Student: The target is a YokE-like PH domain-containing protein from Butyrivibrio, possibly a single domain of it.

Its sequence: MKKVNDADKNAMLGALLAEGEQYTATAFMNTIPSSIDFFSFFGAIGAVIGSFFPDDGFSRRHNGYVGVTNDSINFAILNMYNVTKLQNTVKINFSDITNIKVNDKKTYASVNIWVGKKKYFIQLPKKLLGAKLENQAENASAVAAALSRLTASSVA

The starting 89-residue minibinder: SEREELEREYQAWAAKVFAKLMAMYMKVEAASKKFQAAIEDDNVSDAETMRLYKEYVRLDDKAEKEVAKSKKEYEEFMKRFAEIAKKEQ

In silico complex, binder last:
């Protein structure tokens, strides 16, 4: 039985760090697509499922890990069918973010990030059954707190 | 011919799968929008927001299982087409 876990979180996010770079917060998250991509299902039926519109992790729901550095938010996107397998990574520099919304609630946190027209939406559950993750509630809040500095006081 | 019969069977199957997946993903889209709206509405309790999330996940998982099943059926059709092509060579 394959489960999300801290070892994978640390290893997969760690591989995204540049020299001297450190995460201020890391957590498990899942992506929430903003709309369903019906065109990829047309291709899947007619030719080869999933091959017409590459999925970067935000066009379909994926489990993954998020890490916040001093100047970026990094995502490790997991395979939809095997949560121990890395599908791809995404790095968003804070300087490229055009809008951001952060909610930190008792049972979850959520983050919406806009880079121009592209929306990156994640949900960070604070309680997970069957996962080998320590301190997920605190980690989710830490990610939310780290990103909240970008909402109202990011003017420089 | 054997190929023409398989082609008719394939097209009937494809039409059924397309209709079923479209209907399923319309439900997933509606559930996702309810969940996303609940996140932004301070009058919706955390418990209700999580209920909407779980419903969205339930429908999305159901649709993804149907996609996986359809992919296997598609692959079986492609094997059957390949076997006919060998016989015609």
């Amino acid at each position: 039985m394959k489960k999300v876990n801290d070892a994978d979180k640390n290893a997969m996010l760690g591989a995204l760090l540049a020299e001297g770079e450190q995460y201020t917060a890391t957590a498990f998250m899942n992506t929430i697509p903003s709309s369903i991509d019906f065109f990829s299902f047309f291709g899947a039926i007619g030719a080869v499922i999933g091959s017409f519109f590459p999925d970067d992790g935000f066009s379909r729901r994926h489990n993954g890990y998020v890490g916040v550095t001093n100047d970026s938010i990094n995502f490790a996107i997991l395979n939809m069918y095997n949560v121990t397998k890395l599908q791809n990574t995404v790095k968003i520099n804070f300087s490229d973010i055009t809008n951001i919304k952060v909610n930190d609630k008792k049972t979850y946190a959520s983050v919406n990030i806009w880079v121009g027209k592209k929306k990156y939406f994640i949900q960070l559950p604070k309680k997970l059954l069957g996962a080998k993750l320590e301190n997920q509630a605190e980690n989710a809040s830490a990610v939310a707190a780290a990103l909240s500095r970008l909402t109202a006081s990011s003017v420089a | 011919s054997e190929r023409e019969e398989l082609e008719r069977e394939y097209q009937a199957w494809a039409a059924k799968v397309f209709a079923k997946l479209m209907a399923m993903y319309m439900k997933v889209e509606a559930a996702s929008k309810k969940f996303q709206a609940a996140i932004e509405d301070d009058n919706v309790s955390d418990a209700e927001t999580m209920r909407l999330y779980k419903e969205y996940v339930r429908l999305d998982d159901k649709a993804e299982k149907e996609v996986a099943k359809s992919k296997k059926e598609y692959e079986e059709f492609m094997k059957r087409f390949a076997e006919i092509a060998k016989k015609e060579q």

What is the site like?

Tutor: It spans largely hydrophobic helical segments, several strands and loops bearing lysines and arginines. Every structure and outcome here is predicted, not measured. The starting binder, our first lead, has no reliable placement on the target.

Student: Do Tyr53 to Trp and Tyr74 to Arg, both in the binder's second helix, damage binding?

Tutor: They don't; predicted binding improves, making this the current lead. A defined pose appears, with Trp53 against target Asn30, Ile32 and Gln123, and Arg74 against target Ile49. The larger ring may provide an anchor, but either change could be responsible.

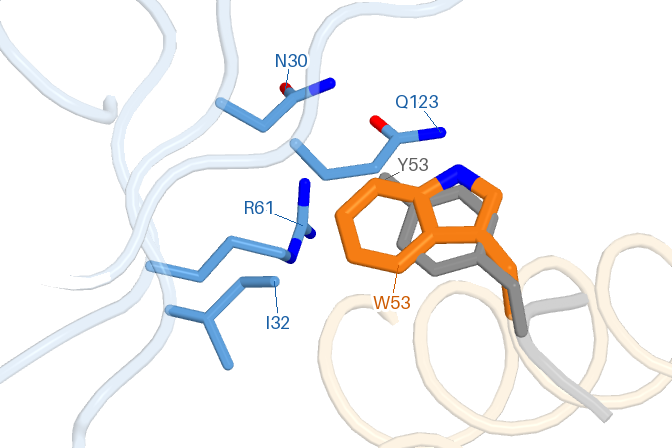
Binder Tyr53 to Trp, with the old side chain gray, the new one orange, and target Asn30, Ile32, Arg61 and Gln123 blue. The close-ups each come from a single predicted structure, whose polar contacts are dashed; the text follows the consensus of the predictions, so the two can differ.

Student: Suppose Met50 to Glu and Asp60 to Thr are introduced in the second helix. What happens?

Tutor: Probably little change in predicted binding, so the lead stays. Met50 rests on target Tyr108, whereas Glu50 only grazes target Thr107. Thr60 replaces a salt bridge to target Arg61 with a hydrogen bond, perhaps partly compensating.

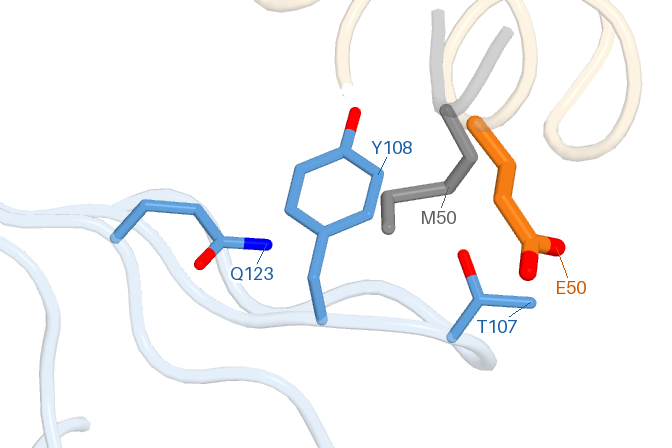
Binder Met50 to Glu, with target Thr107, Tyr108 and Gln123.

Student: Relative to the current lead, is a variant with Met22 to Lys, in the first helix, plus Met50 to Glu tighter or looser?

Tutor: Tighter, as modelled, and both changes carry forward. The binder repositions: residue 22 moves from target Phe39 to Phe38, while residue 50 stays on target Tyr108. Binder Ala38 and Asp41 gain backbone hydrogen bonds to target Lys105, though a salt bridge to target Lys101 goes. The new seating may explain the gain.

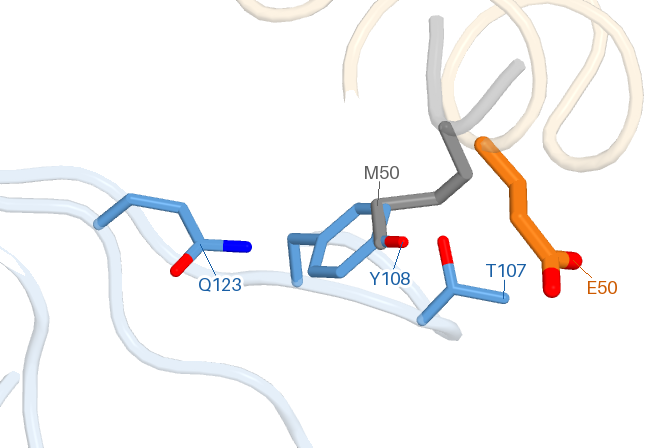
Binder Met50 to Glu, beside target Thr107, Tyr108 and Gln123.

Student: Pick the word for binding with Ile39 to Val, in the first helix, and Ser70 to Gly, in the second: stronger or weaker?

Tutor: Weaker, by prediction. Val39 keeps target Tyr108 and reaches Asn103 and Lys105, but leaves Ala109 and Ser110. Gly70 loses a faint contact with target Ile49. A shorter side chain at 39 or a floppier helix at 70 could be the cause.

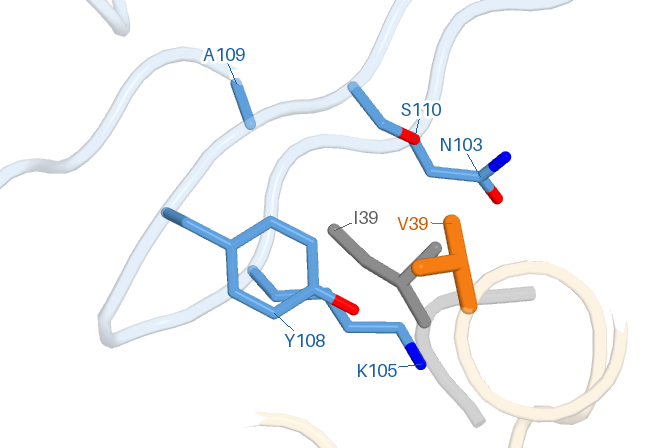
Binder Ile39 to Val, with target Asn103, Lys105, Tyr108, Ala109 and Ser110.

Student: How do Lys22 to Tyr and the second-helix changes Val57 to Asn and Lys71 to Tyr affect the bound state?

Tutor: The modelled complex is greatly destabilised, with no dependable pose. In the lead, Lys22 meets target Phe38, Val57 meets target Arg61, and Lys71 meets target Gly50 and Phe52. Which loss matters is unclear.

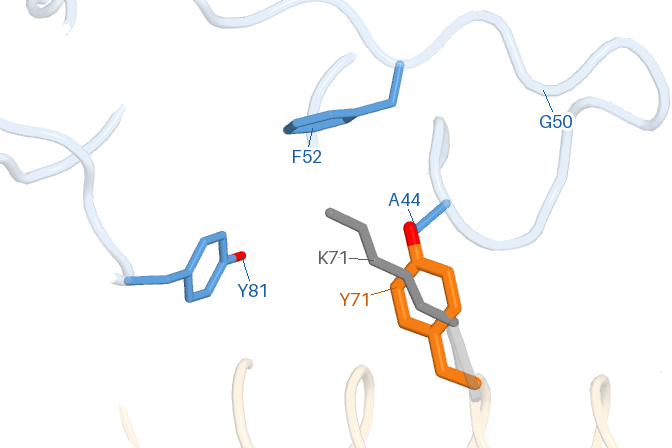
Binder Lys71 to Tyr, with target Ala44, Gly50, Phe52 and Tyr81.

Student: What do Asp60 to Tyr and Lys71 to Leu do to affinity?

Tutor: They sharply reduce predicted affinity, again leaving the placement uncertain. Tyrosine cannot reproduce Asp60's salt bridge to target Arg61, though the Thr60 variant manages without it. Both collapses replace binder Lys71, which casts suspicion there without isolating it.

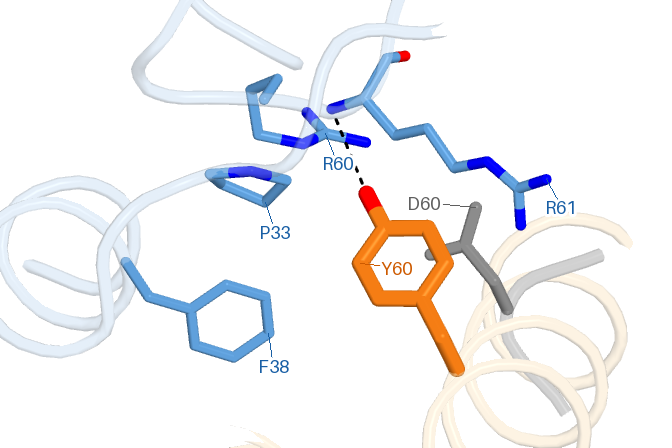
Binder Asp60 to Tyr, with target Pro33, Phe38, Arg60 and Arg61.

Student: Assess whether Glu29 to Pro, in the first helix, damages binding.

Tutor: It does; predicted binding suffers. Residue 29 moves from target Ser35 to Asp37, and binder Asp46 leaves target Thr107, although other contacts form. Proline lacks the backbone hydrogen that helices use for bonding, so it may distort this one.

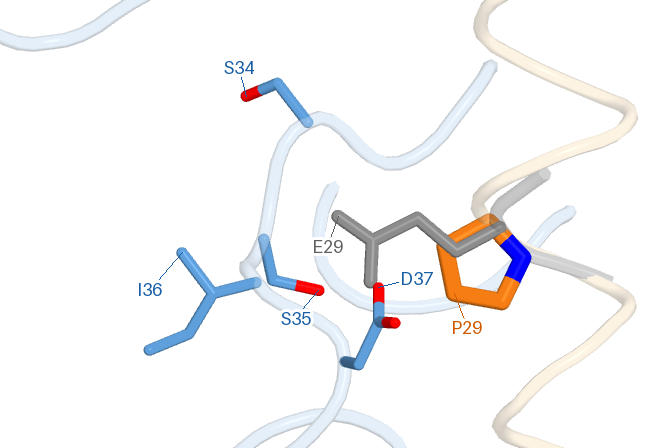
Binder Glu29 to Pro, with target Ser34, Ser35, Ile36 and Asp37.

Student: Suppose Ile39 to Met is introduced alone. What happens?

Tutor: Binding is expected to improve greatly, and this becomes the current lead. Met39 keeps isoleucine's contacts with target Tyr108, Ala109 and Ser110 and adds Asn103 and Lys105. Binder Phe35 also gains target Tyr108. The longer, unbranched, flexible side chain probably fits this strand surface more fully.

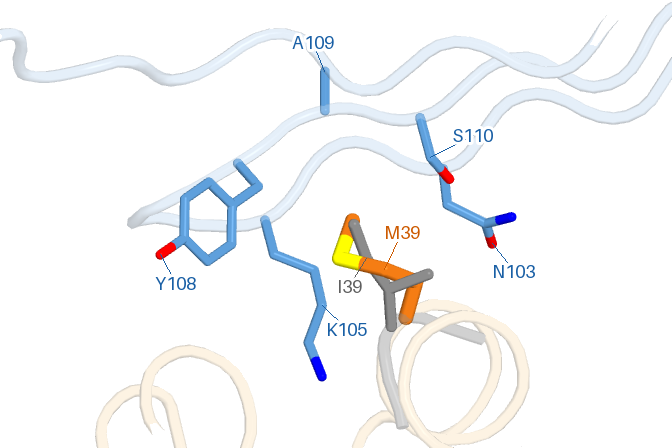
Binder Ile39 to Met, with target Asn103, Lys105, Tyr108, Ala109 and Ser110.

Student: Is a variant with Phe18 to Gly and Gln36 to Met, in the first helix, plus Arg74 to Tyr tighter or looser than the lead?

Tutor: Tighter, in the prediction, and all three carry forward. Arg74 has no lasting contact by now, whereas Tyr74 lies against target Phe52. Met36 stays on target Phe121 but gives up hydrogen bonds to Asn112 and Lys119. Gly18 abandons target Phe42 and Ile45 and merely brushes Ala44, while binder Trp13 takes up Ile45. Better nonpolar packing may outweigh the losses, but the credit cannot be divided.

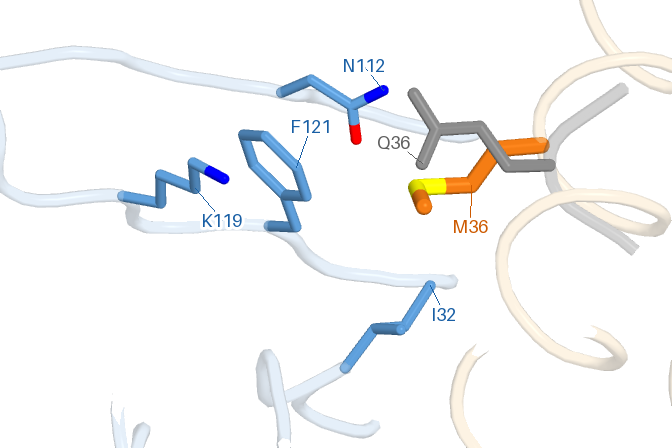
Binder Gln36 to Met, with target Ile32, Asn112, Lys119 and Phe121.

Student: Stronger or weaker with Glu29 to Gln and, in the second helix, Asp61 to Glu?

Tutor: Neither; computed binding is about equal, and the lead stands. Gln29 slips off target Ile36 and skims Ser35. Glu61 preserves the salt bridge to target Arg61, suggesting that either acid can reach it.

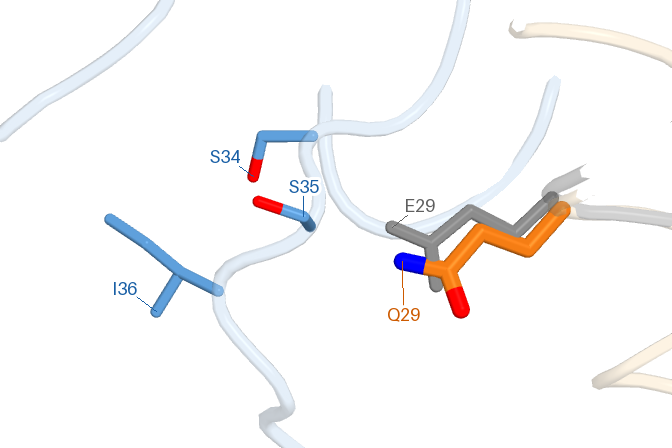
Binder Glu29 to Gln, with target Ser34, Ser35 and Ile36.

Student: How would you characterise the impact of Ala14 to Val, in the first helix, and Glu75 to Asp, in the second?

Tutor: The predicted bound state is about as stable, so neither is kept. Val14 sits on target Ile45 as alanine does. The shorter Asp75 loses target Phe52, apparently a dispensable contact for this residue.

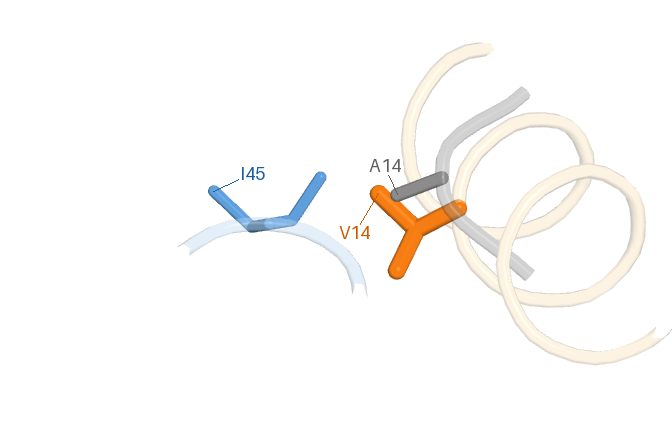
Binder Ala14 to Val, with target Ile45.

Student: What do Phe35 to Met, in the first helix, and Tyr74 to Gln do to affinity?

Tutor: They reduce modelled affinity severely. Phe35 covers target Ile32, Tyr108 and Gln123, while Met35 hardly reaches Ile32. Gln74 leaves target Phe52 for glancing contacts with Val48 and Ile49, and the binder shifts. Losing either aromatic ring, or both, plausibly unseats it.

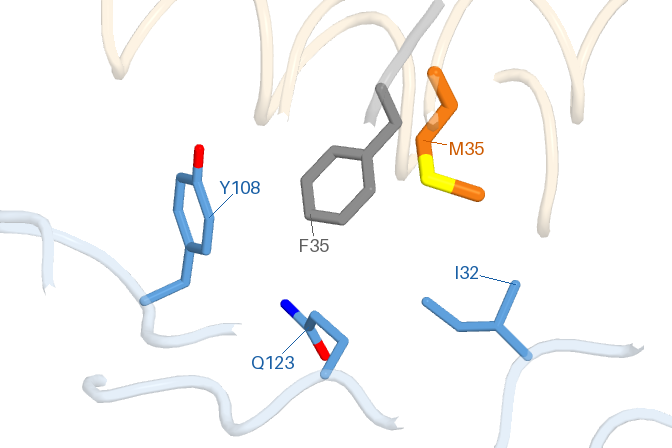
Binder Phe35 to Met, with target Ile32, Tyr108 and Gln123.

Student: Does Glu29 to Asp damage binding?

Tutor: It doesn't; predicted binding holds steady, and the lead is unchanged. Asp29 still rests on target Ile36. With glutamine also tolerated, proline's penalty here looks like a backbone effect.

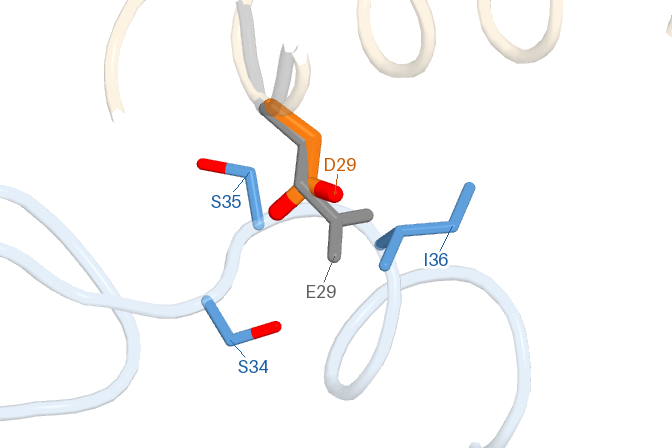
Binder Glu29 to Asp, with target Ser34, Ser35 and Ile36.

Student: Suppose the binder takes Met39 to Ile and Ser70 to Asp. What follows?

Tutor: Binding is expected to weaken. Ile39 loses target Asn103 and Lys105, consistent with methionine's earlier advantage. Asp70 loses serine's contact with target Val48, and a charge near that nonpolar patch may add to the cost.

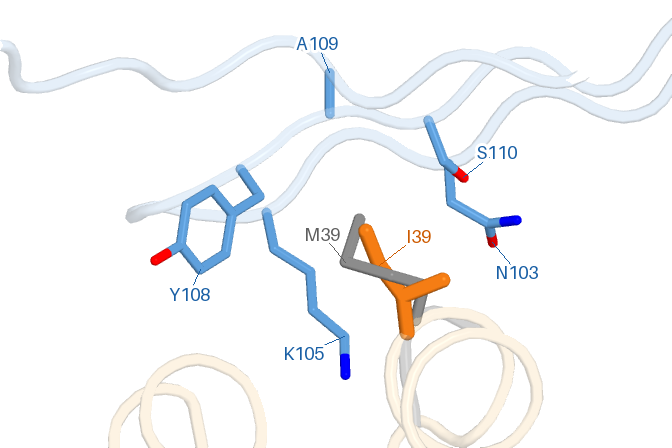
Binder Met39 to Ile, with target Asn103, Lys105, Tyr108, Ala109 and Ser110.

Student: Tighter or looser than the lead with Ala38 to Thr, in the first helix, and Glu64 to Phe, in the second?

Tutor: Looser, as computed. Thr38 loses the backbone hydrogen bond to target Lys105. Phe64 keeps target Met80 and adds Tyr81, but sacrifices the salt bridge to Arg60. Either polar loss could outweigh the added packing.

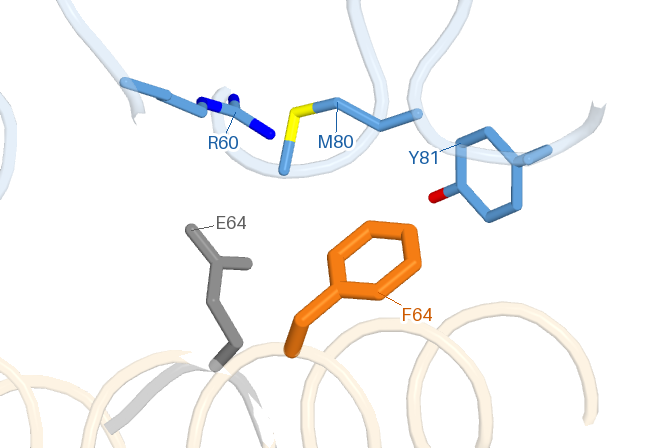
Binder Glu64 to Phe, with target Arg60, Met80 and Tyr81.

Student: Which word fits binding with Phe35 to Leu and Glu75 to Gln: stronger or weaker?

Tutor: Far weaker, by prediction, with no trustworthy pose. Glu75's contact with target Phe52 seems expendable in the Asp75 variant, so the likelier cause is that leucine cannot replace the flat ring against target Ile32, Tyr108 and Gln123. Still, Phe35 is not changed alone.

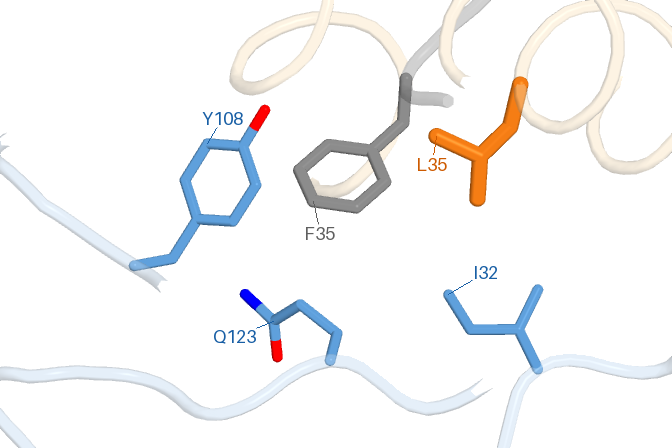
Binder Phe35 to Leu, with target Ile32, Tyr108 and Gln123.

Student: How do Ala14 to Pro, Glu50 to Asn and, in the second helix, Tyr56 to Trp affect the bound state?

Tutor: The predicted complex is heavily destabilised, and no clear arrangement emerges. The lead's residues touch target Ile45, Tyr108 and Arg61, respectively. Proline may disrupt the first helix, or tryptophan may crowd the interface, but the contacts cannot settle it.

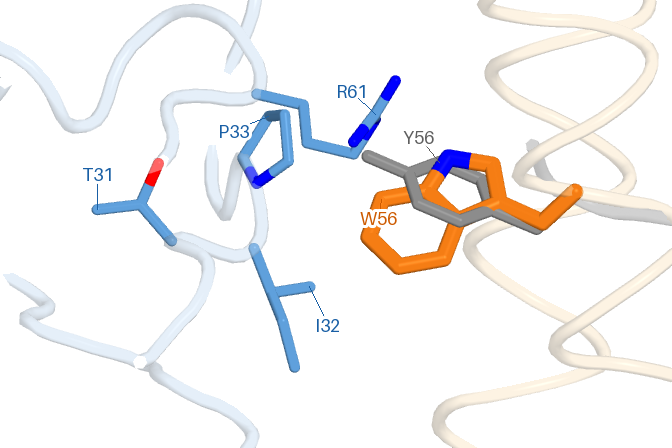
Binder Tyr56 to Trp, with target Thr31, Ile32, Pro33 and Arg61.

Student: Which design is best overall?

Tutor: The one carrying Phe18 to Gly, Met22 to Lys, Gln36 to Met, Ile39 to Met, Met50 to Glu and Tyr53 to Trp, with Tyr74 restored. It has a confidently modelled interface and is predicted to bind far better than the start.

Its sequence: SEREELEREYQAWAAKVGAKLKAMYMKVEAASKKFMAAMEDDNVSDAETERLWKEYVRLDDKAEKEVAKSKKEYEEFMKRFAEIAKKEQ

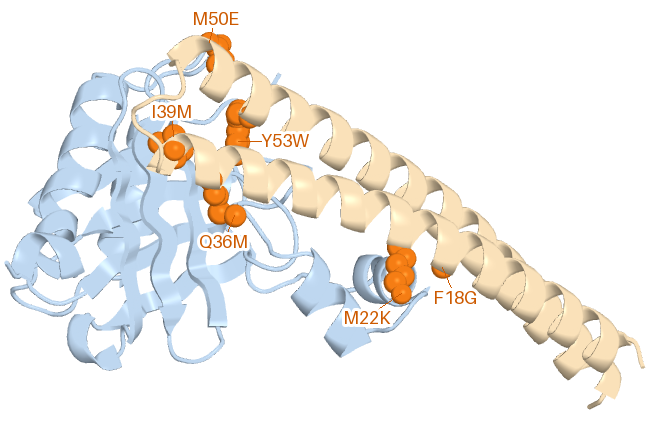
The final complex, with the target pale blue, the binder pale orange and side chains that differ from the start as orange spheres.

Student: What does this target want from a binder?

Tutor: The predictions most clearly favor methionine at binder position 39, reaching from target Asn103 to Ser110. From combined changes, they also favor aromatic rings at 35 and 53 against target Ile32, Tyr108 and Gln123, and binder Lys71 and Tyr74 against target Phe52. The preferred design holds target Lys105 through backbone hydrogen bonds, with a small alanine at 38, and presents acids at 60, 61 and 64 to target Arg60 and Arg61.

Binder positions 14, 29, 61 and 75 tolerate some conservative changes. The predictions disfavor proline within the first helix and shorter, branched side chains at 39. Less certainly, they argue against replacing binder Phe35 or Lys71, or putting glycine or aspartate at 70.